Mutation review of an antibody Fv against an HxlR-type protein

The target is an HTH hxlR-type domain-containing protein from Lactobacillaceae.

Target sequence: MYENEFDATMQLIRGKWKIRLIYELDSNPHSRFNNLQRNLKTITHKILAEQIQQMIDDNLVERHDFHEQPLHVEYNLTKKGKSLVPVVDVICDWGLENIDHLKLRETLCN

Starting Fv, with heavy (HC) and light (LC) chains each numbered sequentially: VH: EVQLVESGGGLVQPKGSLKLSCAASGFTFSYSKMNWVRQAPGKGLEWVARIEVLLNNAVTYYADSVKDRFTISRDDSQSMLYLQMNNLKTEDTAMYYCVRGKFNYWGQGTSVTVSS VL: DIQMTQSPASLSASVGETVTITCRASGNIINGLAWFQQKQGKSPQLLVYNADSFKDGVPSRFSGSGSGTQYSLKINSLQPEDFGSYYCQHHLKPPFTFGGGTKLEIK

This is the structural model for those sequences.
Amino acid sequence: MYENEFDATMQLIRGKWKIRLIYELDSNPHSRFNNLQRNLKTITHKILAEQIQQMIDDNLVERHDFHEQPLHVEYNLTKKGKSLVPVVDVICDWGLENIDHLKLRETLCN
Amino acid sequence: EVQLVESGGGLVQPKGSLKLSCAASGFTFSYSKMNWVRQAPGKGLEWVARIEVLLNNAVTYYADSVKDRFTISRDDSQSMLYLQMNNLKTEDTAMYYCVRGKFNYWGQGTSVTVSS
Amino acid sequence: DIQMTQSPASLSASVGETVTITCRASGNIINGLAWFQQKQGKSPQLLVYNADSFKDGVPSRFSGSGSGTQYSLKINSLQPEDFGSYYCQHHLKPPFTFGGGTKLEIK
């Protein structure tokens, strides 16, 4: 049970990694786990696996196992996950416009 | 599979007009900002225009070289991107690419030649 | 507006060599930089975004680096399929300008 729509939405996307993963999977659909980990830089394997699983449980991310040798698994945003992309874009644009760029290590907006 | 298919290129005289189209499929078009990028024969890439999603008021941006002559627009119901090009000049001669907003997907291009 | 200066304009190298292409922005782009590969007669393809994030499937011999106004694309152990033109582009804010390009030819 959520208190309201803001509470519900924030519980889906809060934390250091969920918004970044939405943005990353929009940039790079059908990504493999190791490429996601590489592009997020500092995330550990364990944390990435946990974040992805939580997003799968929340119906934001889907996992596709192609049952191949060598192993071939890809991740993508679901329809629900994709619907958050415009929201994340607005957050990114607001940040870039309103936050002093000297306080940013990098921009992810594109 | 993401596909961007441009059309509407051709030969046009200086000061003429042309409208380019891009049919998009394989992604939710209405969630994506879109661009046009051009490449003159034997030259490098030049960004032309961008249009934001409707959630961000479909704000448009243009390169100075095309400002006030070109208009980017979108039809989300048909998943179409457009570029209206007016008062064309010989320097507008290029291959025109439809490009998904993060520059992660490019069409094959449509050729525009502006010549007397 | 931020201008991108790319060098060298042209580069010849042998298979197996390591090459580096550089891109200088006229102002700080805070790692908002992409690299594209374009093979002759084809559309450009995104390789790198955010200076050192990779499109899935890009070989590990490619690496991006840099910060502020100075950025590089490095190709280790050059392969025959790596020849073509390379472009940098900043993605900080419109206009999203490209560098002038580097034509990589195999000796």
């Amino acid at each position: 049970m959520y208190e309201n729509e803001f509470d519900a939405t924030m519980q889906l996307i809060r934390g250091k990694w969920k918004i970044r993963l939405i943005y990353e999977l929009d940039s790079n659909p059908h990504s493999r786990f190791n490429n996601l980990q590489r592009n997020l830089k500092t995330i550990t394997h364990k944390i990435l696996a946990e974040q992805i699983q939580q997003m799968i449980d929340d119906n934001l991310v889907e996992r596709h196992d192609f049952h191949e040798q060598p192993l071939h698994v890809e991740y993508n945003l679901t329809k629900k996950g994709k619907s958050l992309v415009p929201v994340v874009d607005v957050i990114c644009d607001w940040g870039l416009e309103n936050i002093d760029h000297l306080k940013l290590r990098e921009t992810l907006c594109n | 599979e993401v596909q961007l298919v441009e059309s509407g290129g051709g030969l046009v005289q200086p000061k003429g007009s042309l409208k380019l189209s891009c049919a998009a499929s394989g992604f939710t078009f209405s969630y994506s900002k879109m661009n046009w990028v051009r490449q003159a024969p034997g030259k490098g890439l030049e960004w032309v225009a961008r249009i934001e999603v409707l959630l961000n008021n479909a704000v448009t941006y243009y390169a100075d070289s095309v400002k006030d002559r070109f208009t980017i627009s979108r039809d989300d119901s048909q998943s179409m991107l457009y570029l209206q090009m007016n008062n064309l000049k010989t320097e507008d001669t290029a291959m025109y690419y439809c490009v998904r907003g993060k520059f992660n997907y490019w069409g094959q291009g449509t050729s525009v030649t502006v010549s007397s | 507006d931020i201008q991108m200066t790319q060098s060298p304009a042209s580069l010849s190298a042998s298979v197996g060599e390591t090459v580096t292409i550089t891109c200088r922005a006229s102002g700080n782009i805070i790692n908002g930089l992409a690299w594209f590969q374009q093979k002759q007669g084809k559309s450009p393809q995104l390789l790198v975004y955010n200076a050192d994030s990779f499109k899935d499937g890009v070989p590990s011999r490619f690496s991006g680096s840099g910060s502020g106004t100075q950025y590089s694309l490095k190709i280790n152990s050059l392969q025959p399929e790596d020849f073509g033109s390379y472009y940098c582009q900043h993605h900080l804010k419109p206009p999203f300008t490209f560098g002038g390009g580097t034509k990589l030819e195999i000796k």

None of these binders has been made or assayed; all structures and binding effects are predictions.

Variant 1. LC F54L replaces a CDR-L2 phenylalanine that rests on target Arg38 and hydrogen-bonds through its backbone to Asn28, Asn35 and Asn39. Our model estimates that this diminishes binding, so the starting design remains the incumbent. Leucine loses target Arg38 and Asn35, and nearby LC Asp56 loses target Ser31 and Arg32, suggesting that the ring helps seat the loop.

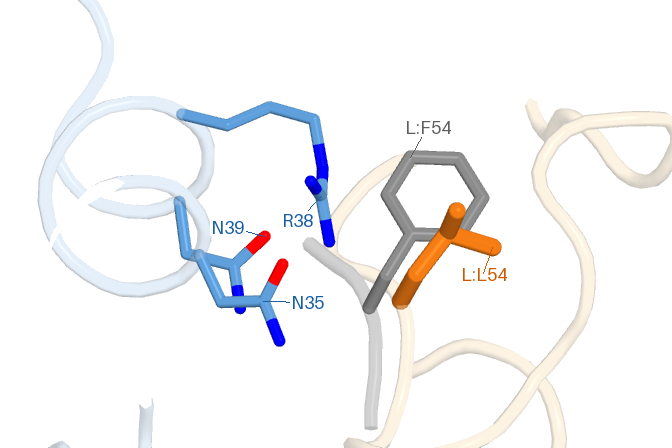
LC F54L beside target Asn35, Arg38 and Asn39, with the old side chain gray, the new one orange and target residues blue. Only one of the repeated predictions is pictured each time, with dashes for its possible hydrogen bonds; some don't hold up in repeat predictions, and the text doesn't count them.

Variant 2. HC L55A trims a CDR-H2 leucine lying against Pro86, Val87 and Val90 on a target helix. In the prediction, the mutation appears neutral, and it is not kept. Alanine makes no lasting contact, so this hydrophobic patch probably contributes little.

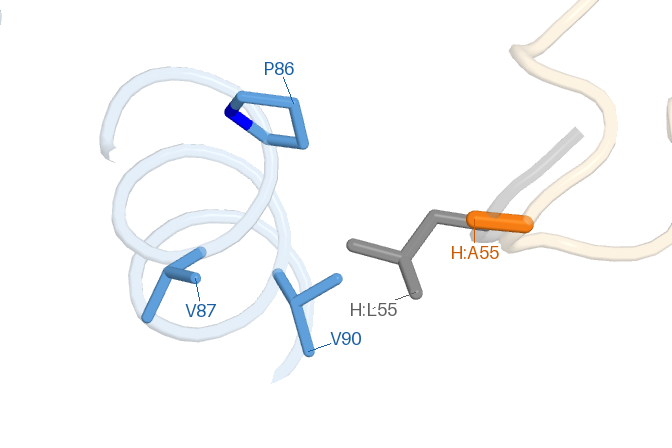
HC L55A beside target Pro86, Val87 and Val90.

Variant 3. LC K55M changes a CDR-L2 lysine that only grazes target Ser27, Asn28 and Asn35. Predicted binding goes up, and this variant becomes the incumbent. Methionine settles against target Asn28, and HC Arg100 gains a hydrogen bond to the target Asp26 backbone. A neutral side chain may avoid the cost of partly burying an unpaired charge.

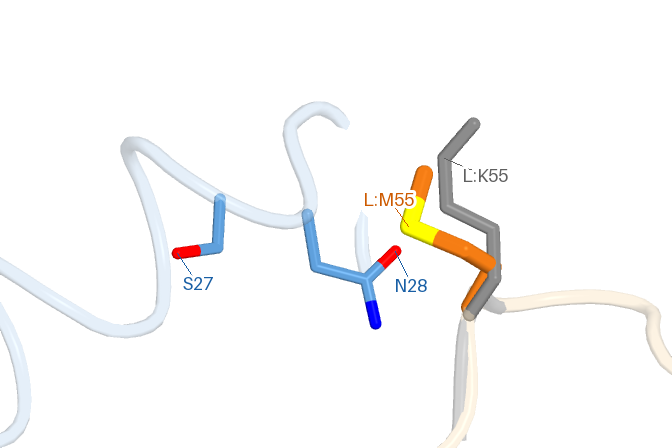
LC K55M beside target Ser27 and Asn28.

Variant 4. HC Y31H and K33F come with LC I30N and D56S. In CDR-H1, Tyr31 touches target Lys82, Ser83 and Pro86, while Lys33 engages target Asp89, Asp93 and Asn110. LC Ile30 sits among target His101, Leu104, Glu106 and Thr107, and LC Asp56 meets target Asn28, Ser31, Arg32 and Asn35. The set seems to diminish modelled affinity greatly and is dropped. HC Phe33 cannot keep the salt bridge to target Asp93, and LC Asn30 trades packing on target Leu104 for hydrogen bonds. Either could matter, but neither is isolated.

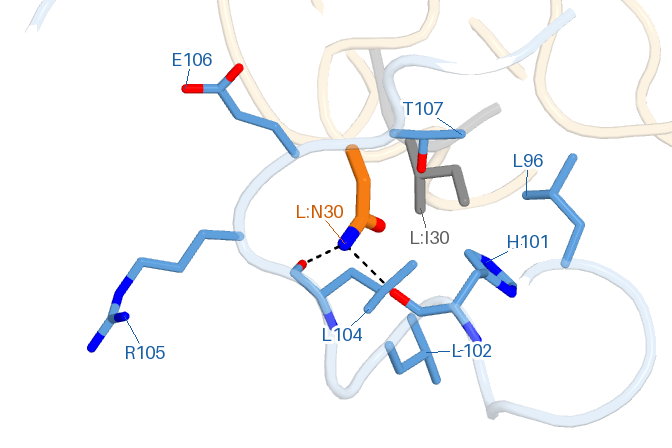
LC I30N beside target His101, Leu104, Glu106 and Thr107.

Variant 5. HC Y105V removes a CDR-H3 ring that leans on target Pro29. Judged against the incumbent, it confers essentially no change in computed binding and is set aside. Valine has no stable contact, which suggests this edge of the interface is dispensable.

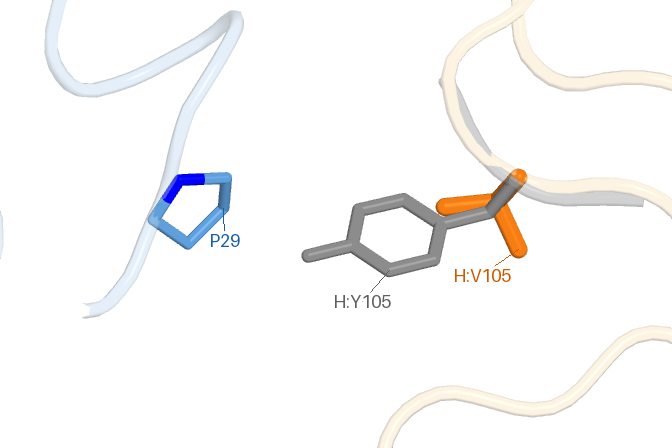
HC Y105V beside target Pro29.

Variant 6. HC R100G removes a CDR-H3 side chain that forms a salt bridge with target Asp26 and hydrogen-bonds to its backbone. Our model estimates that binding is about unchanged, and the incumbent stands. Those contacts vanish, as do hydrogen bonds from HC Lys102 to target Tyr23 and Ser27. That lysine also pairs with target Asp26, perhaps making the arginine redundant.

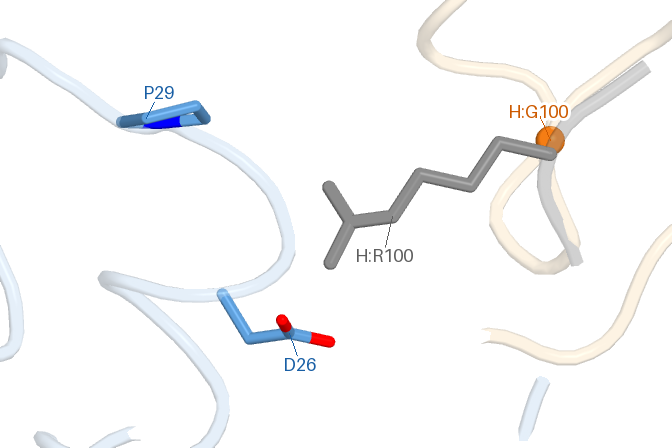
HC R100G beside target Asp26 and Pro29.

Variant 7. LC G32N adds a side chain where a CDR-L1 glycine just brushes target Thr107. In the prediction, this appears to compromise binding severely, so glycine stays. Asparagine hydrogen-bonds to Thr107, but LC Ile30 loses its backbone pairing with that residue and its packing on target Leu104. The added bulk probably keeps the two loops from lying close together.

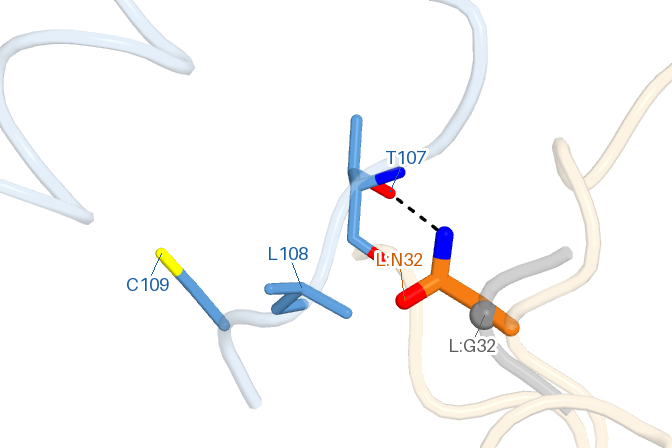
LC G32N beside target Thr107, Leu108 and Cys109.

Variant 8. HC Y31R and L55I accompany LC Y49M and D56Y. Both original HC residues touch target Pro86, LC framework Tyr49 hydrogen-bonds to target Glu24, Asn28 and Asn39, and LC Asp56 bonds to the target Arg32 backbone. Predicted binding goes down sharply, and the set is dropped. LC Met49 lacks the tyrosine's hydrogen bonds, LC Tyr56 lies against target Arg32, HC Arg31 keeps only target Pro86, and HC Ile55 disengages. Losing the LC Tyr49 network is a plausible cause, though the effects cannot be separated.

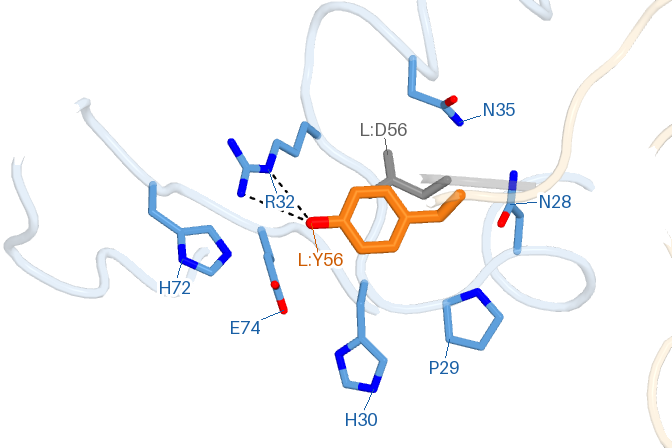
LC D56Y beside target Asn28, Arg32 and Asn35.

Variant 9. HC K33R replaces the CDR-H1 lysine that lies against target Asp89, pairs with Asp93 and bonds to the Asn110 backbone. The mutation seems to enhance modelled affinity and joins LC K55M in the incumbent. Arginine keeps those contacts, adding a salt bridge to target Asp89 and a hydrogen bond to Tyr23. Its broad guanidinium group likely spans this acidic patch better than a lysine amine.

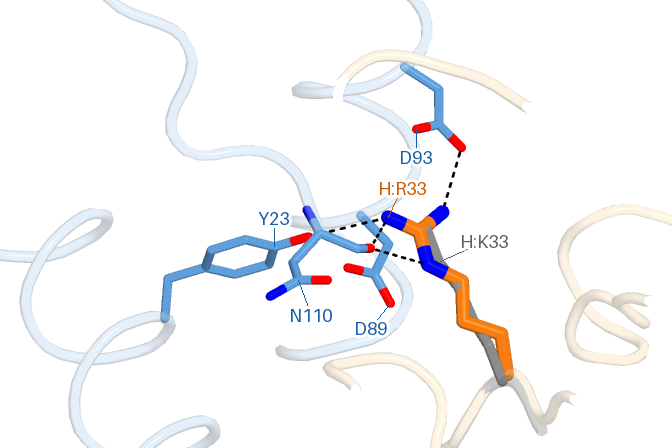
HC K33R beside target Tyr23, Asp89, Asp93 and Asn110.

Variant 10. HC L54F and K102R come with LC S53N and M55K. HC Leu54 has no stable contact, HC Lys102 engages target Tyr23, Asp26, Ser27 and Asn110, LC Ser53 meets target Asn39 and Lys41, and LC Met55 touches target Asn28. Against the incumbent, the set confers diminished predicted binding and is dropped. HC Arg102 adds a salt bridge to target Asp89, but HC Arg33 loses target Tyr23 and LC Lys55 makes only glancing contact. Undoing variant 3 probably contributes, and the arginines may compete for partners.

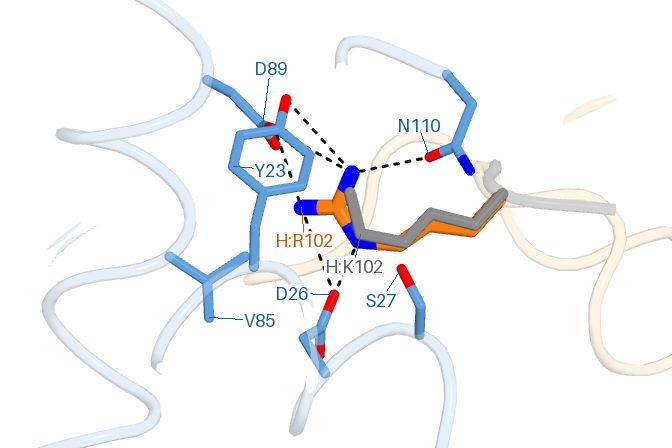
HC K102R beside target Tyr23, Asp26, Ser27, Asp89 and Asn110.

Variant 11. HC T28E, Y31T and V53T come with LC F54Y. HC Thr28 grazes target Lys82, HC Tyr31 covers target Lys82, Ser83 and Pro86, HC Val53 touches that proline, and LC Phe54 rests on target Arg38. Our model estimates that the set boosts binding, and all four mutations are carried forward. HC Glu28 now lies against target Lys82, both new threonines retain target Pro86, and HC Asn56 gains a hydrogen bond to the proline's backbone. LC Tyr54 preserves the phenylalanine's contacts. Charge complementarity near target Lys82 may help, but no single mutation can be credited.

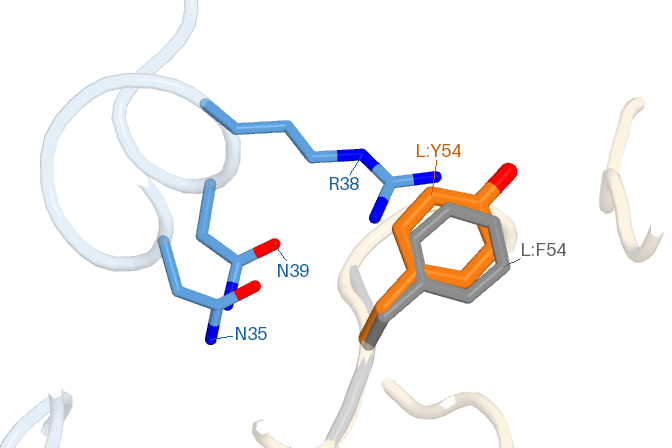
LC F54Y beside target Asn35, Arg38 and Asn39.

Variant 12. HC N104R replaces a CDR-H3 asparagine that hydrogen-bonds to the backbone of target Asp26 and Ser27. In the prediction, it appears to compromise binding and is not kept. Arginine bonds instead to target Tyr23 and the Ser27 side chain, while HC Lys102 loses packing against target Asp26 and Ser27. The longer, positive residue probably crowds the lysine.

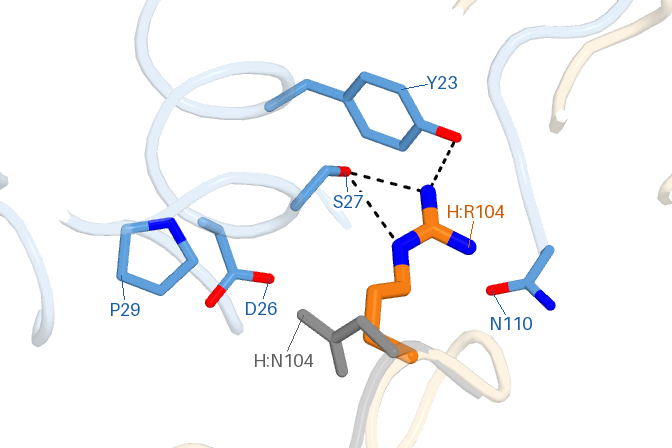
HC N104R beside target Tyr23, Asp26 and Ser27.

Variant 13. HC E28D and R50Q accompany LC S53Y and D56W. HC Glu28 touches target Lys82, HC Arg50 skims target Asn110, LC Ser53 touches target Asn39, and LC Asp56 contacts the target around Arg32. Computed binding stays about level, and the incumbent stands. LC Tyr53 gains hydrogen bonds to target Arg20, Asn39 and Glu106, and LC Trp56 lies against target Arg32 and Asn35, while both HC positions lose contact. Gains and losses may cancel.

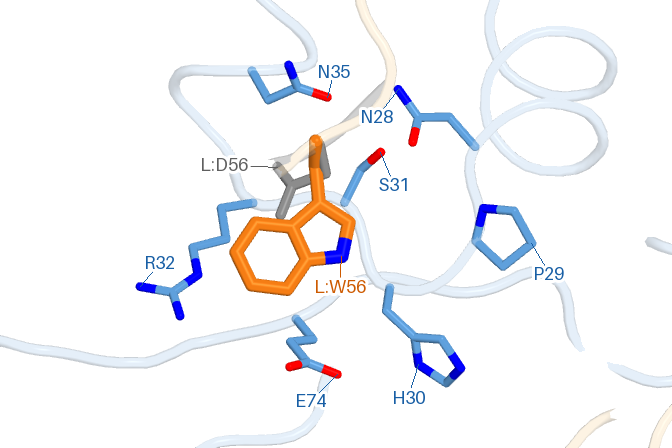
LC D56W beside target Asn28, Ser31, Arg32 and Asn35.

Variant 14. HC R100K exchanges the arginine that holds target Asp26 by both side chain and backbone. It seems to leave modelled affinity intact and is not adopted. Lysine keeps only the salt bridge, and, as with glycine, the position appears tolerant.

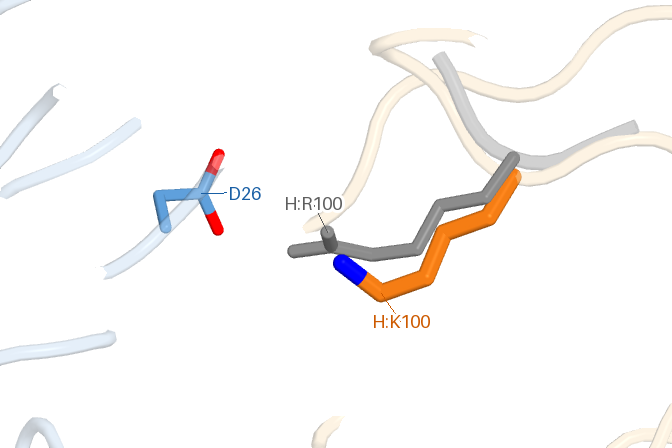
HC R100K beside target Asp26.

Variant 15. LC L92G removes a CDR-L3 leucine nestled against target Leu96, His101 and Thr107. Against the incumbent, it confers no clear change in predicted binding, so leucine stays. Glycine pairs backbone to backbone with target Cys109, and the LC Ile29 and Ile30 backbones gain bonds to target Thr107. These may offset the lost packing.

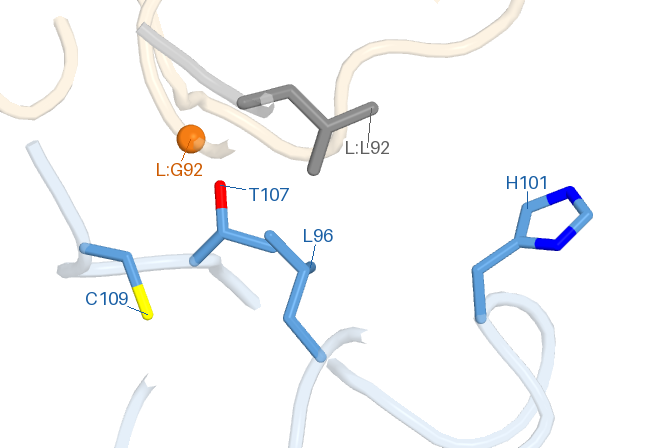
LC L92G beside target Leu96, His101, Thr107 and Cys109.

Variant 16. LC N50Q lengthens a CDR-L2 asparagine that touches target Leu108. Our model estimates that binding is about the same, and the mutation is not kept. Glutamine adds a hydrogen bond to that leucine's backbone, and LC Ser53 gains one to target Lys41. Such bonds may merely replace bonds to water.

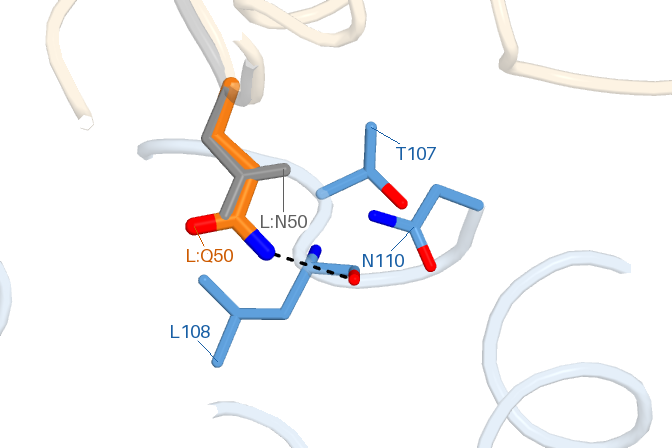
LC N50Q beside target Thr107, Leu108 and Asn110.

Variant 17. LC D52T neutralizes a CDR-L2 aspartate that pairs with target Lys41 but sits near the like-charged target Glu106. In the prediction, it appears neutral, and aspartate stays. Threonine hydrogen-bonds to target Lys41, so relief from repulsion may balance the lost salt bridge.

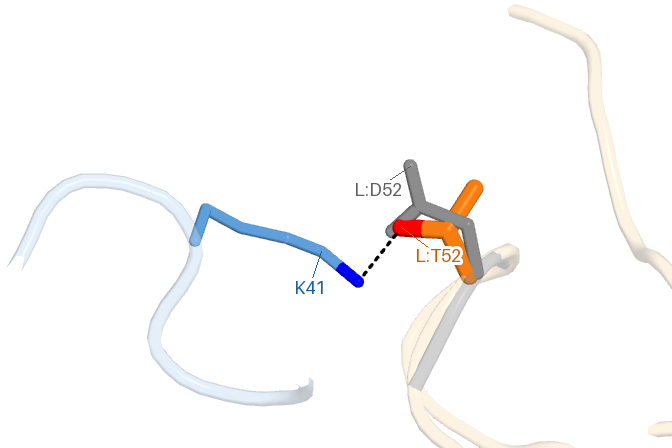
LC D52T beside target Lys41.

Variant 18. LC S53M enlarges a CDR-L2 serine that rests on target Asn39. Predicted binding stays put, as does the incumbent. Methionine also reaches target Leu108, while LC Asp56 loses its bond to the target Arg32 backbone. The contacts do not show whether these changes cancel or are both minor.

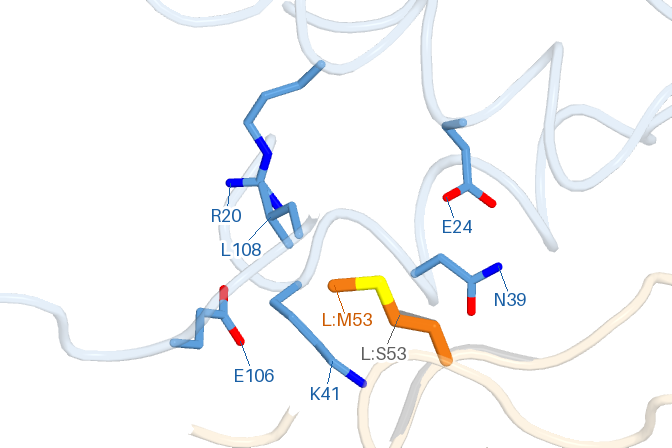
LC S53M beside target Asn39, Lys41 and Leu108.

The best design overall is variant 11, which carries HC T28E, Y31T, K33R and V53T with LC F54Y and K55M, and is predicted to bind far better than the start.

Its sequence: VH: EVQLVESGGGLVQPKGSLKLSCAASGFEFSTSRMNWVRQAPGKGLEWVARIETLLNNAVTYYADSVKDRFTISRDDSQSMLYLQMNNLKTEDTAMYYCVRGKFNYWGQGTSVTVSS VL: DIQMTQSPASLSASVGETVTITCRASGNIINGLAWFQQKQGKSPQLLVYNADSYMDGVPSRFSGSGSGTQYSLKINSLQPEDFGSYYCQHHLKPPFTFGGGTKLEIK

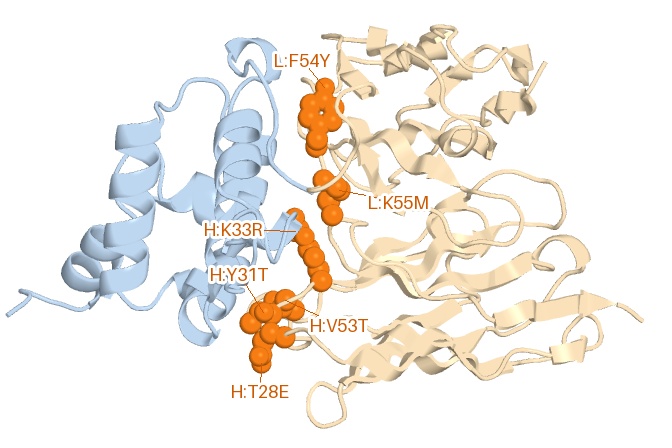
The whole final complex, with the target pale blue, the binder pale orange and side chains that differ from the start as orange spheres.

Against this target, the predictions favor arginine at HC 33, where it reaches both target Asp89 and Asp93. Along target Asn28 to Asn39, they favor an aromatic ring at LC 54 and uncharged methionine over lysine at LC 55. They also favor glycine at LC 32, which seems to leave room for LC Ile30 to pair with target Thr107, and a compact asparagine at HC 104 against the backbone of target Asp26 and Ser27. Single mutations support each of these choices. The case for keeping LC Ile30, LC Tyr49 and HC Lys102, and for glutamate at HC 28 with threonines at HC 31 and 53, rests on contacts and combined mutations and is less certain.

The predictions disfavor added bulk at LC 32, a long cation at HC 104 and loss of the ring at LC 54. HC 55, 100 and 105 and LC 50, 52, 53 and 92 tolerate the single substitutions tried but gain nothing from them. An added contact does not by itself raise predicted binding, least of all when it displaces an existing hydrogen bond to the target's backbone.